# Designing an antibody Fv against a HotDog ACOT-type protein

The target was a HotDog ACOT-type domain-containing protein from unclassified Spirochaetota.

Target sequence: MSEEFGLTDRFVVMPREANHYGNVHGGEIMHAADNLAYLIASRYSRKNVVTAKVNELNFRAPVRIGDMVELDGRISRVGRSSMDITICIRAEKLKTGEVFEVADACFTMVAVDENGKPVPIKEK

Starting Fv: VH: EVQLVQSGAEVKKPGSSVKVSCKASGYSILYSSMHWVRQAPGQSLEWIGYILTATGSTDYNQKFKNRATLTVDNPTNTAYMELSSLRSEDTAFYYCVNEDEEGDYWGQGTLVTVSS VL: DIQLTQSPSTLSASVGDRVTITCRASESINERIPVDYTWFQQKPGKAPKLLMYATDYLQSGVPSRFSGSGSGTEFTLTISSLQPDDFATYYCQQDRAGVYSFGQGTKVEVK

Backbone model:
Amino acid sequence: MSEEFGLTDRFVVMPREANHYGNVHGGEIMHAADNLAYLIASRYSRKNVVTAKVNELNFRAPVRIGDMVELDGRISRVGRSSMDITICIRAEKLKTGEVFEVADACFTMVAVDENGKPVPIKEK
Amino acid sequence: EVQLVQSGAEVKKPGSSVKVSCKASGYSILYSSMHWVRQAPGQSLEWIGYILTATGSTDYNQKFKNRATLTVDNPTNTAYMELSSLRSEDTAFYYCVNEDEEGDYWGQGTLVTVSS
Amino acid sequence: DIQLTQSPSTLSASVGDRVTITCRASESINERIPVDYTWFQQKPGKAPKLLMYATDYLQSGVPSRFSGSGSGTEFTLTISSLQPDDFATYYCQQDRAGVYSFGQGTKVEVK
């Protein structure tokens, strides 16, 4: 039953995504993570999904303009109508090749019908 | 055949701790949640907390947050619930409940009796 | 933090009766978060048995005389024609992104 399902996303930080000190706004990282969680949960379930909860968010290091962010997401739990998506977030200094941990997040995604009512992930 | 088998009944003194095991057979509990629920004799069900088996992440009912510890040993496919500082009102059946996309699997229950 | 109140607490019924049990959640949280409503059956000396989940989805192996409905903060379990095997205690459960709450139970007993 439980088979690992995951996806990796990457992007380079642009000036528009940073504060005036050159650090990426945490909200930009969170938006990218939420989009990846949505994509993974949507593809796994083939249902409409919504984010119900964000767990275990711990930023360890800032990300700066010109860094590459890598988000590695995978399903970490599957329940009746919900899924947890764990996303490990790293960054790379493109000039030096240095890779460092940025954050981890866990998103609880719920499969829903057109009215927002939970539905089973597995068809009967 | 899919089963959750819990450790046997325990009799404990007030102030001590108990650790109940819950071993899954016939399937892997990885990538699921293991919940623990108790039921005092003649009373309703009470949620203790859960552990996410892949990450070890836990969440607890506020009532038990200071006394309950949930763990999992993935190589042995076994989850554990430890409850410390036991009191007589902790006398109950303790159930492990594994939730996945097929539904719920319940252990047979473990009676923990706390008496002096 | 969510309290679930079942009604009635005890119900006396005969074989063949239509039985309805109601579960109502408190309104202490006003967010529109997807909530999974679940029903369990429990007989003396046994672990609870899953009957329904996601409001109106029947668990595999559960007889079709069981059905569920509801929306918002009020949910019901209906047994269309009570059978001898259905005398038991019934619990509703709410699952809020992994956090469980249980109702106090409804005992269905022989009239």
């Amino acid at each position: 039953m439980s088979e690992e399902f995951g996806l990796t996303d990457r992007f380079v930080v642009m000036p528009r995504e940073a504060n005036h000190y050159g650090n990426v706004h945490g909200g930009e990282i969170m938006h990218a993570a939420d989009n990846l969680a949505y994509l993974i949960a949507s593809r796994y379930s083939r249902k409409n999904v919504v984010t119900a909860k964000v767990n275990e968010l711990n930023f360890r290091a800032p990300v700066r303009i010109g860094d590459m962010v890598e988000l590695d997401g995978r399903i970490s739990r599957v329940g009746r109508s919900s899924m947890d998506i764990t996303i490990c977030i790293r960054a790379e200094k493109l000039k030096t090749g240095e890779v460092f941990e940025v954050a981890d997040a866990c998103f609880t995604m719920v499969a829903v019908d057109e009215n927002g009512k939970p539905v089973p992930i597995k068809e009967k | 055949e899919v089963q959750l088998v819990q450790s046997g009944a325990e009799v404990k003194k007030p102030g001590s701790s108990v650790k109940v095991s819950c071993k899954a057979s016939g399937y892997s509990i990885l990538y699921s949640s293991m919940h623990w629920v108790r039921q005092a004799p003649g009373q309703s069900l009470e949620w203790i907390g859960y552990i996410l088996t892949a990450t070890g992440s836990t969440d607890y009912n506020q009532k038990f947050k200071n006394r309950a510890t949930l763990t999992v040993d993935n190589p042995t496919n076994t989850a554990y619930m430890e409850l410390s500082s036991l009191r007589s009102e902790d006398t109950a059946f303790y159930y492990c409940v594994n939730e996945d996309e097929e539904g719920d699997y319940w252990g047979q229950g473990t009676l923990v009796t706390v008496s002096s | 933090d969510i309290q679930l109140t079942q009604s009635p607490s005890t119900l006396s019924a005969s074989v063949g009766d239509r039985v309805t049990i109601t579960c109502r959640a408190s309104e202490s949280i006003n967010e529109r978060i997807p909530v999974d409503y679940t029903w369990f059956q429990q007989k003396p000396g046994k672990a609870p048995k899953l009957l329904m989940y996601a409001t109106d989805y029947l668990q595999s192996g559960v007889p079709s005389r069981f059905s569920g409905s509801g929306s918002g903060t009020e949910f019901t379990l209906t047994i269309s024609s009570l059978q001898p095997d259905d005398f038991a205690t019934y619990y509703c459960q709410q699952d809020r992104a992994g956090v469980y709450s249980f109702g106090q139970g409804t005992k269905v007993e022989v009239k």

The site centred on the target's strand R74–V78, the following loop G79–S81 and the C-terminal stretch G116–K124, with neighbouring strand residues such as V50 and V110. Binder residues are marked VH or VL, unmarked residues are the target's, and numbering is sequential along each chain.

All structures and outcomes here were predicted by computer, not measured. Each candidate was made from the parent, the best design up to that point.

## VH D104W and VL P34N

VH D104 in CDR-H3 formed a salt bridge with R80, while VL P34 in CDR-L1 lay against V50, V110, V112 and P118. The candidate scored below the parent. Tryptophan touched R80 without pairing with its charge, and asparagine only grazed the hydrophobic patch. Either mismatch could have been responsible.

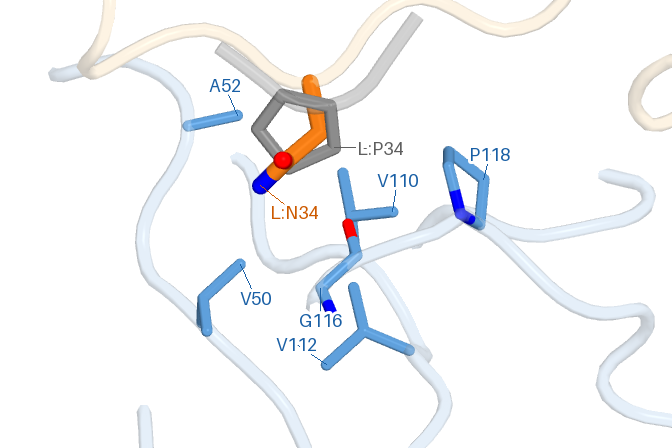
VL P34N near V50, V110, V112 and P118, with the old side chain gray, the new one orange and target residues blue. Throughout, dashed lines are the polar contacts of just the one model drawn; the description keeps to bonds found in a majority of the models.

## VH A54D and VL D36E

VH A54 in CDR-H2 rested on S76, and VL D36 in CDR-L1 paired with R80. The modelled interface improved, and this candidate became the parent. VH D54 added a salt bridge to R74. VL E36 kept its bridge, packed against R80 and P118, and hydrogen-bonded to S81. The added charge pair, glutamate's longer reach or both probably helped.

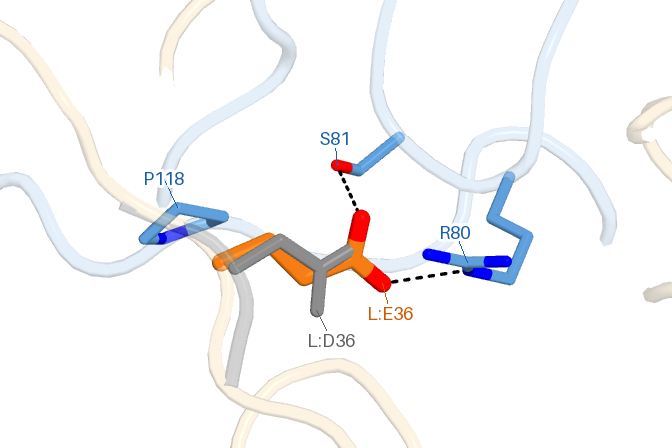
VL D36E beside R80, S81 and P118.

## VH Y31S and VL A54Q

VH Y31 in CDR-H1 lay on S76 and shared a backbone hydrogen bond with V78. The backbone of VL A54 in CDR-L2 bonded to K117. This was a far poorer predicted binder, with no reliable pose from which to read contacts. Losing the ring or crowding CDR-L2 were possible causes.

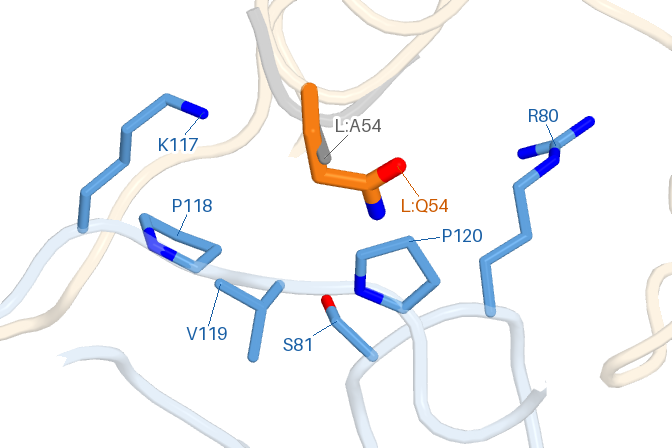
VL A54Q with R80, K117, V119 and P120.

## VH D104N and VL Y57L

VH D104 paired with R80, and VL Y57 in CDR-L2 covered P120. Together the changes were predicted to be harmful. Leucine still reached P120, but neutral asparagine hardly touched R80, and VH E99 lost contacts with G79 and R80. Removing the acid may have loosened CDR-H3's hold on that loop.

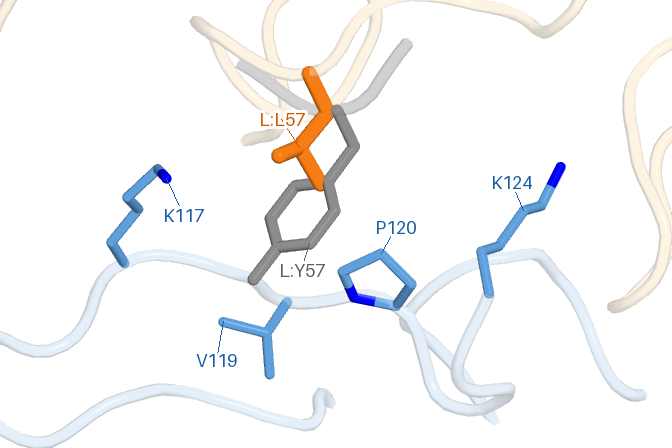
VL Y57L near V119 and P120.

## VH D100N and VL P34A

VH D100 in CDR-H3 only brushed V78, G79 and R80, whereas VL P34 sat on the hydrophobic patch around V110. The changes were predicted to be harmless but brought no gain, so the parent stayed. Asparagine remained peripheral. Alanine kept the V110 contact and made a backbone hydrogen bond with G116, perhaps offsetting its reduced packing.

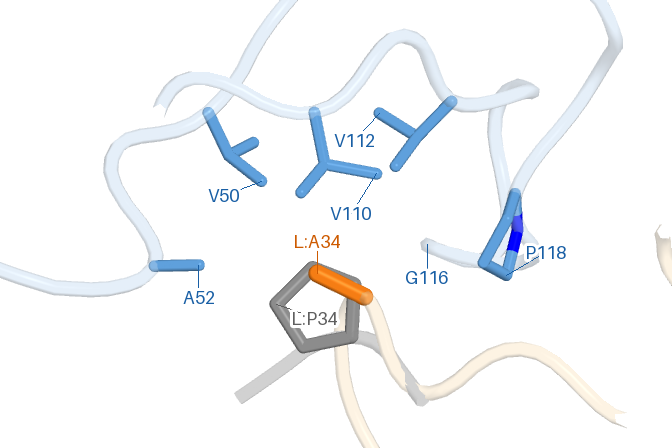
VL P34A with V110, V112, G116 and P118.

## VH D54R and VL D56S

VH D54 formed a salt bridge with R74, as VL D56 in CDR-L2 did with K117. The modelled interface deteriorated. Both bridges disappeared: arginine kept only the S76 contact, and serine had no lasting partner. A positive charge near R74 and a missing acid near K117 probably suited this basic surface poorly.

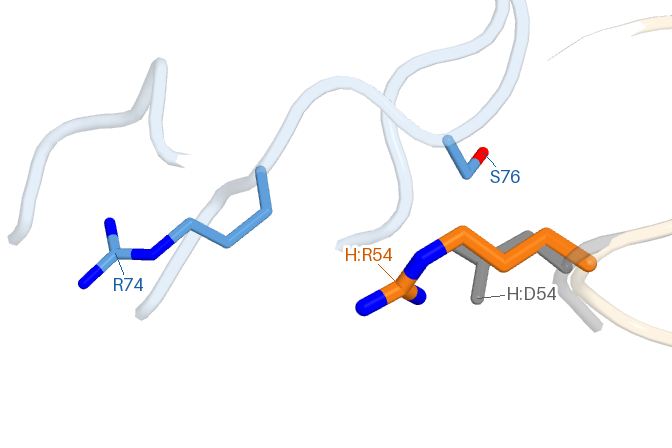
VH D54R beside R74 and S76.

## VH D54S and VH T55H

In CDR-H2, VH D54 engaged R74 and S76, while VH T55 skimmed those residues and T86. The candidate was expected to be a weaker binder. Serine hydrogen-bonded to the S76 backbone, and histidine made little contact. The neutral bond apparently did not make up for the R74 bridge, although VL contacts with R80 were also lost.

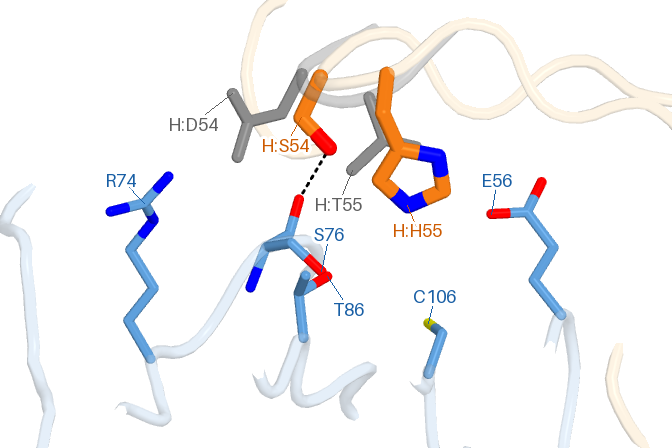
VH D54S and VH T55H near R74, S76 and T86.

## VH D104Y and VL V35W

VH D104 bridged to R80, and VL V35 in CDR-L1 lay at the edge of P118. This candidate scored below the parent. Tyrosine packed against R80, tryptophan stayed marginal, and VH E99 lost its own R80 bridge. Again, an aromatic ring seemed a poor substitute for the acid at VH 104.

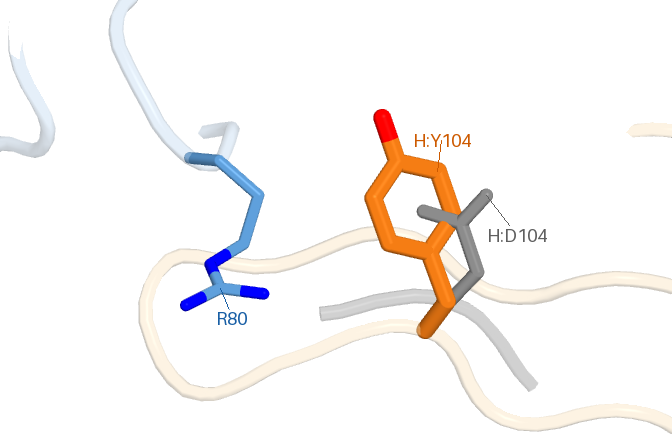
VH D104Y beside R80.

## VL D95E and VL G98L

In CDR-L3, VL D95 paired with R80, and VL G98 had no consistent target contact. The result was a better predicted binder, and both changes were carried forward. Glutamate kept the bridge, VL Q93 gained a hydrogen bond to R80, and leucine packed against R77. Arginine's long side chain offers a surface for nonpolar packing, and these gains may have outweighed the lost bridge between VH D59 and K53.

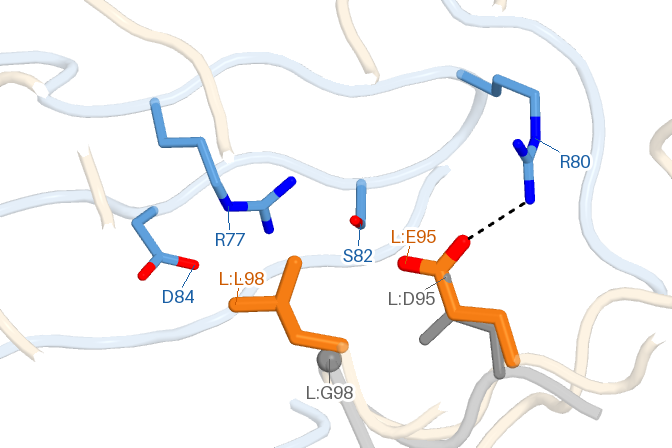
VL D95E and VL G98L with R77 and R80.

## VH L52T and VL Y100W

VH L52 in CDR-H2 leaned on R77, while VL Y100 in CDR-L3 scarcely reached R80. The pair was predicted to be helpful, giving a new parent. Threonine and tryptophan made much the same contacts as their predecessors, leaving the gain without a direct explanation. Elsewhere, VH E101 packed against M1 and VH D104 against R80, while VL T38 traded its R80 hydrogen bond for packing.

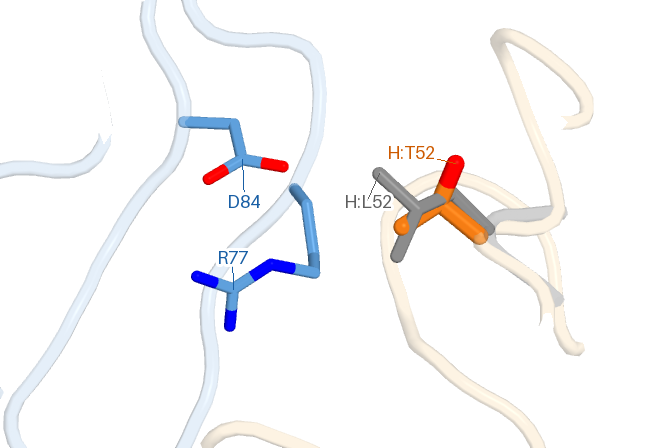
VH L52T near R77 and D84.

## VH S32G and VH E99Y

VH S32 in CDR-H1 grazed R77 and V78. VH E99 in CDR-H3 lay against G79 and held R80 by both a salt bridge and a hydrogen bond to its backbone. The modelled interface deteriorated sharply. Tyrosine retained only packing against R80, and VH E101 lost M1. The missing polar contacts were a likely cause, though glycine may also have loosened CDR-H1.

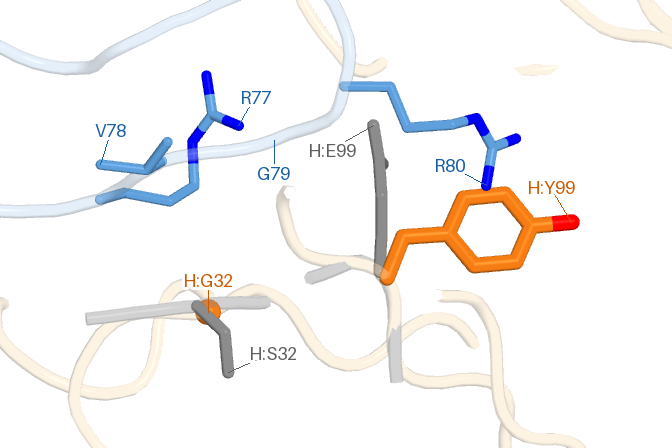
VH E99Y and VH S32G with R77, V78, G79 and R80.

## VL T38D and VL Y53L

VL T38 in CDR-L1 touched R80, and the framework residue VL Y53 contacted R80 and P120. The candidate scored about level with the parent, which was retained. Aspartate added a salt bridge to R80, and leucine kept tyrosine's partners. With R80 already surrounded by acids, another may have offered little.

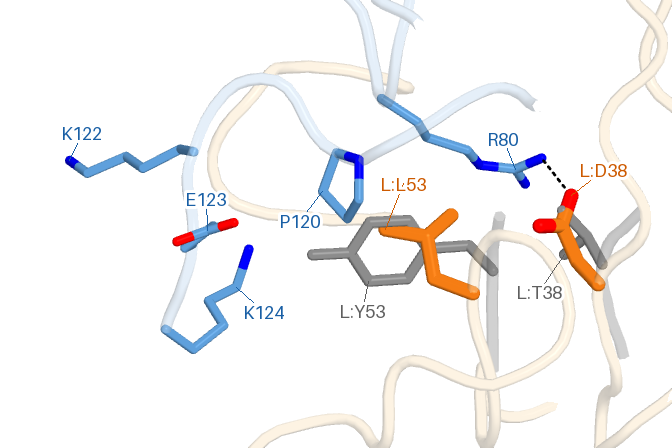
VL Y53L and VL T38D near R80 and P120.

## VL Y53V and VL Q93D

VL Y53 lay against R80 and P120, while VL Q93 in CDR-L3 hydrogen-bonded to R80. Predicted binding was essentially unchanged, and neither change was kept. Valine touched R80 alone, aspartate hardly reached it, and VH E99 lost its salt bridge. New packing, of VH E101 against Y44 and VL Y57 against V119, may have compensated.

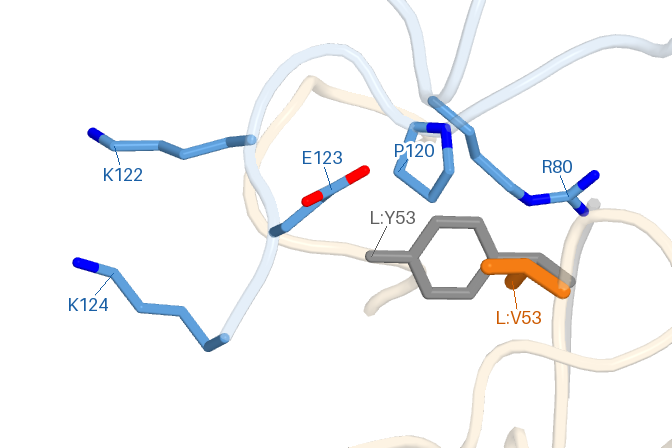
VL Y53V with R80 and P120.

## VH S33D and VL Y57M

VH S33 in CDR-H1 made glancing contact with R77, and VL Y57 rested on P120. This was a poorer predicted binder. Aspartate bridged to R77 and methionine kept P120, but VH E99 lost contacts with G79 and R80. The same loss had accompanied VL Y57L, so the tyrosine ring may have supported that arrangement indirectly.

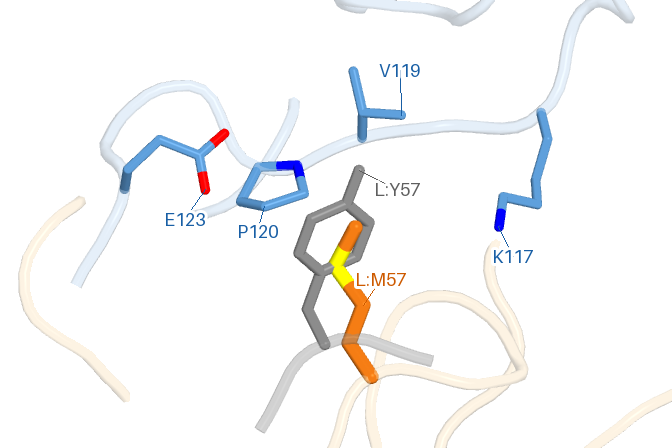
VL Y57M beside V119 and P120.

## VL P34Y and VL E95D

VL P34 contacted V50, V110, V112 and P118, and VL E95 paired with R80. The combination was predicted to be harmful. Tyrosine stayed on the patch but exchanged P118 for A52, while aspartate lost steady contact. Because VL D95 had reached R80 in an earlier parent, its shortness alone was an incomplete explanation; the bulky tyrosine may have shifted the fit.

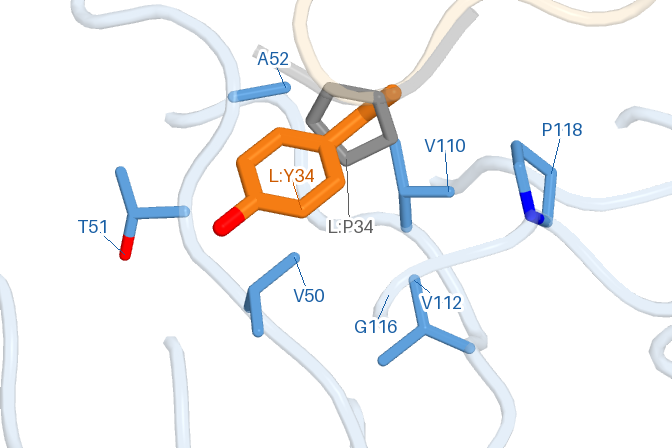
VL P34Y among V50, A52, V110, V112 and P118.

## VH D54W and VL T38N

VH D54 engaged R74 and S76, and VL T38 packed against R80. The candidate was expected to bind more weakly. Tryptophan kept only S76, and asparagine made little contact with R80. As with arginine and serine at VH 54, losing the R74 bridge probably contributed.

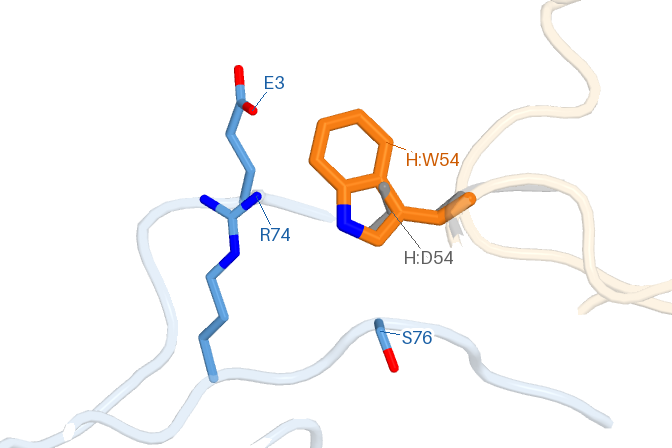
VH D54W near E3, R74 and S76.

## VH S32W and VL T55Y

VH S32 lightly touched R77 and V78, as VL T55 in CDR-L2 did K117. This candidate scored far below the parent. Tyrosine packed against K117, but the backbone bond from VL A54 to that lysine disappeared. Tryptophan only skimmed R77, and VH E101 lost M1. Either large ring could have displaced its neighbours.

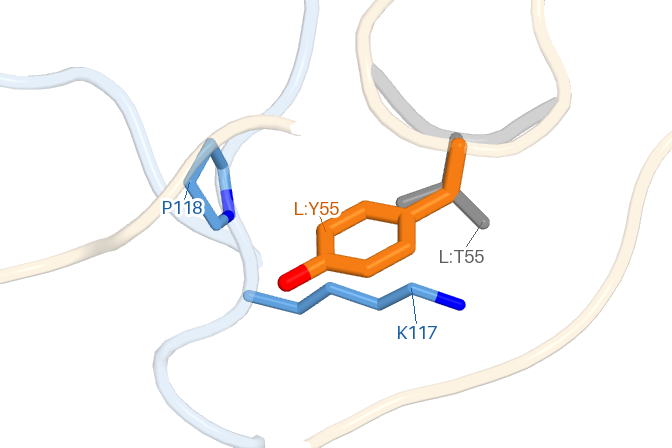
VL T55Y beside K117 and P118.

## The final design

The best design combined VH L52T and A54D with VL D36E, D95E, G98L and Y100W. It was a far better predicted binder than the start, and its interface was modelled with confidence.

Final Fv: VH: EVQLVQSGAEVKKPGSSVKVSCKASGYSILYSSMHWVRQAPGQSLEWIGYITTDTGSTDYNQKFKNRATLTVDNPTNTAYMELSSLRSEDTAFYYCVNEDEEGDYWGQGTLVTVSS VL: DIQLTQSPSTLSASVGDRVTITCRASESINERIPVEYTWFQQKPGKAPKLLMYATDYLQSGVPSRFSGSGSGTEFTLTISSLQPDDFATYYCQQERALVWSFGQGTKVEVK

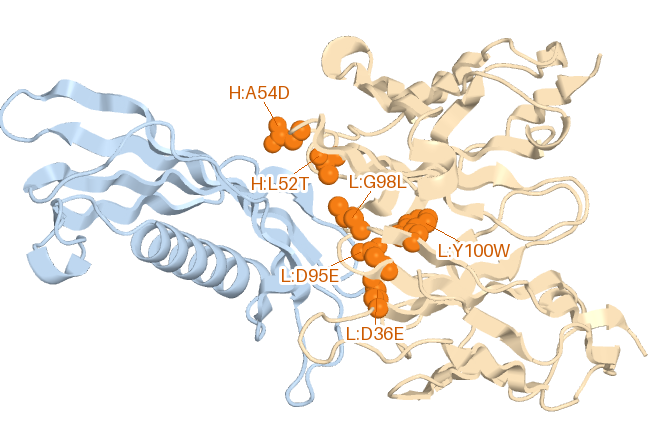
The final complex, with the target pale blue, the binder pale orange and side chains that differ from the start as orange spheres.

## What the predictions favored

Changes came in pairs, so preferences at single positions remained inferences. Above all, the predictions favored well-placed acids against this basic site. R80 was the hub, paired with VH E99, VH D104, VL E36 and VL E95. Further out, VH D54 met R74, VL D56 met K117 and VH E102 met K122.

Around these charges, the favored packing came from leucine at VL 98 and threonine at VH 52 against R77, a compact proline or alanine at VL 34 against V110, and tyrosine at VL 57 against P120. VH Y31 and VL A54 supplied backbone hydrogen bonds, while VL 53 tolerated smaller hydrophobic residues.

The predictions argued against replacing the acids at VH 54, 99 or 104, and extra acids at VH 33, VL 38 or VL 93 brought no gain. The largest predicted losses came in candidates that replaced VH Y31 or VH S32 while also putting a larger residue at VL 54, VL 55 or VH 99.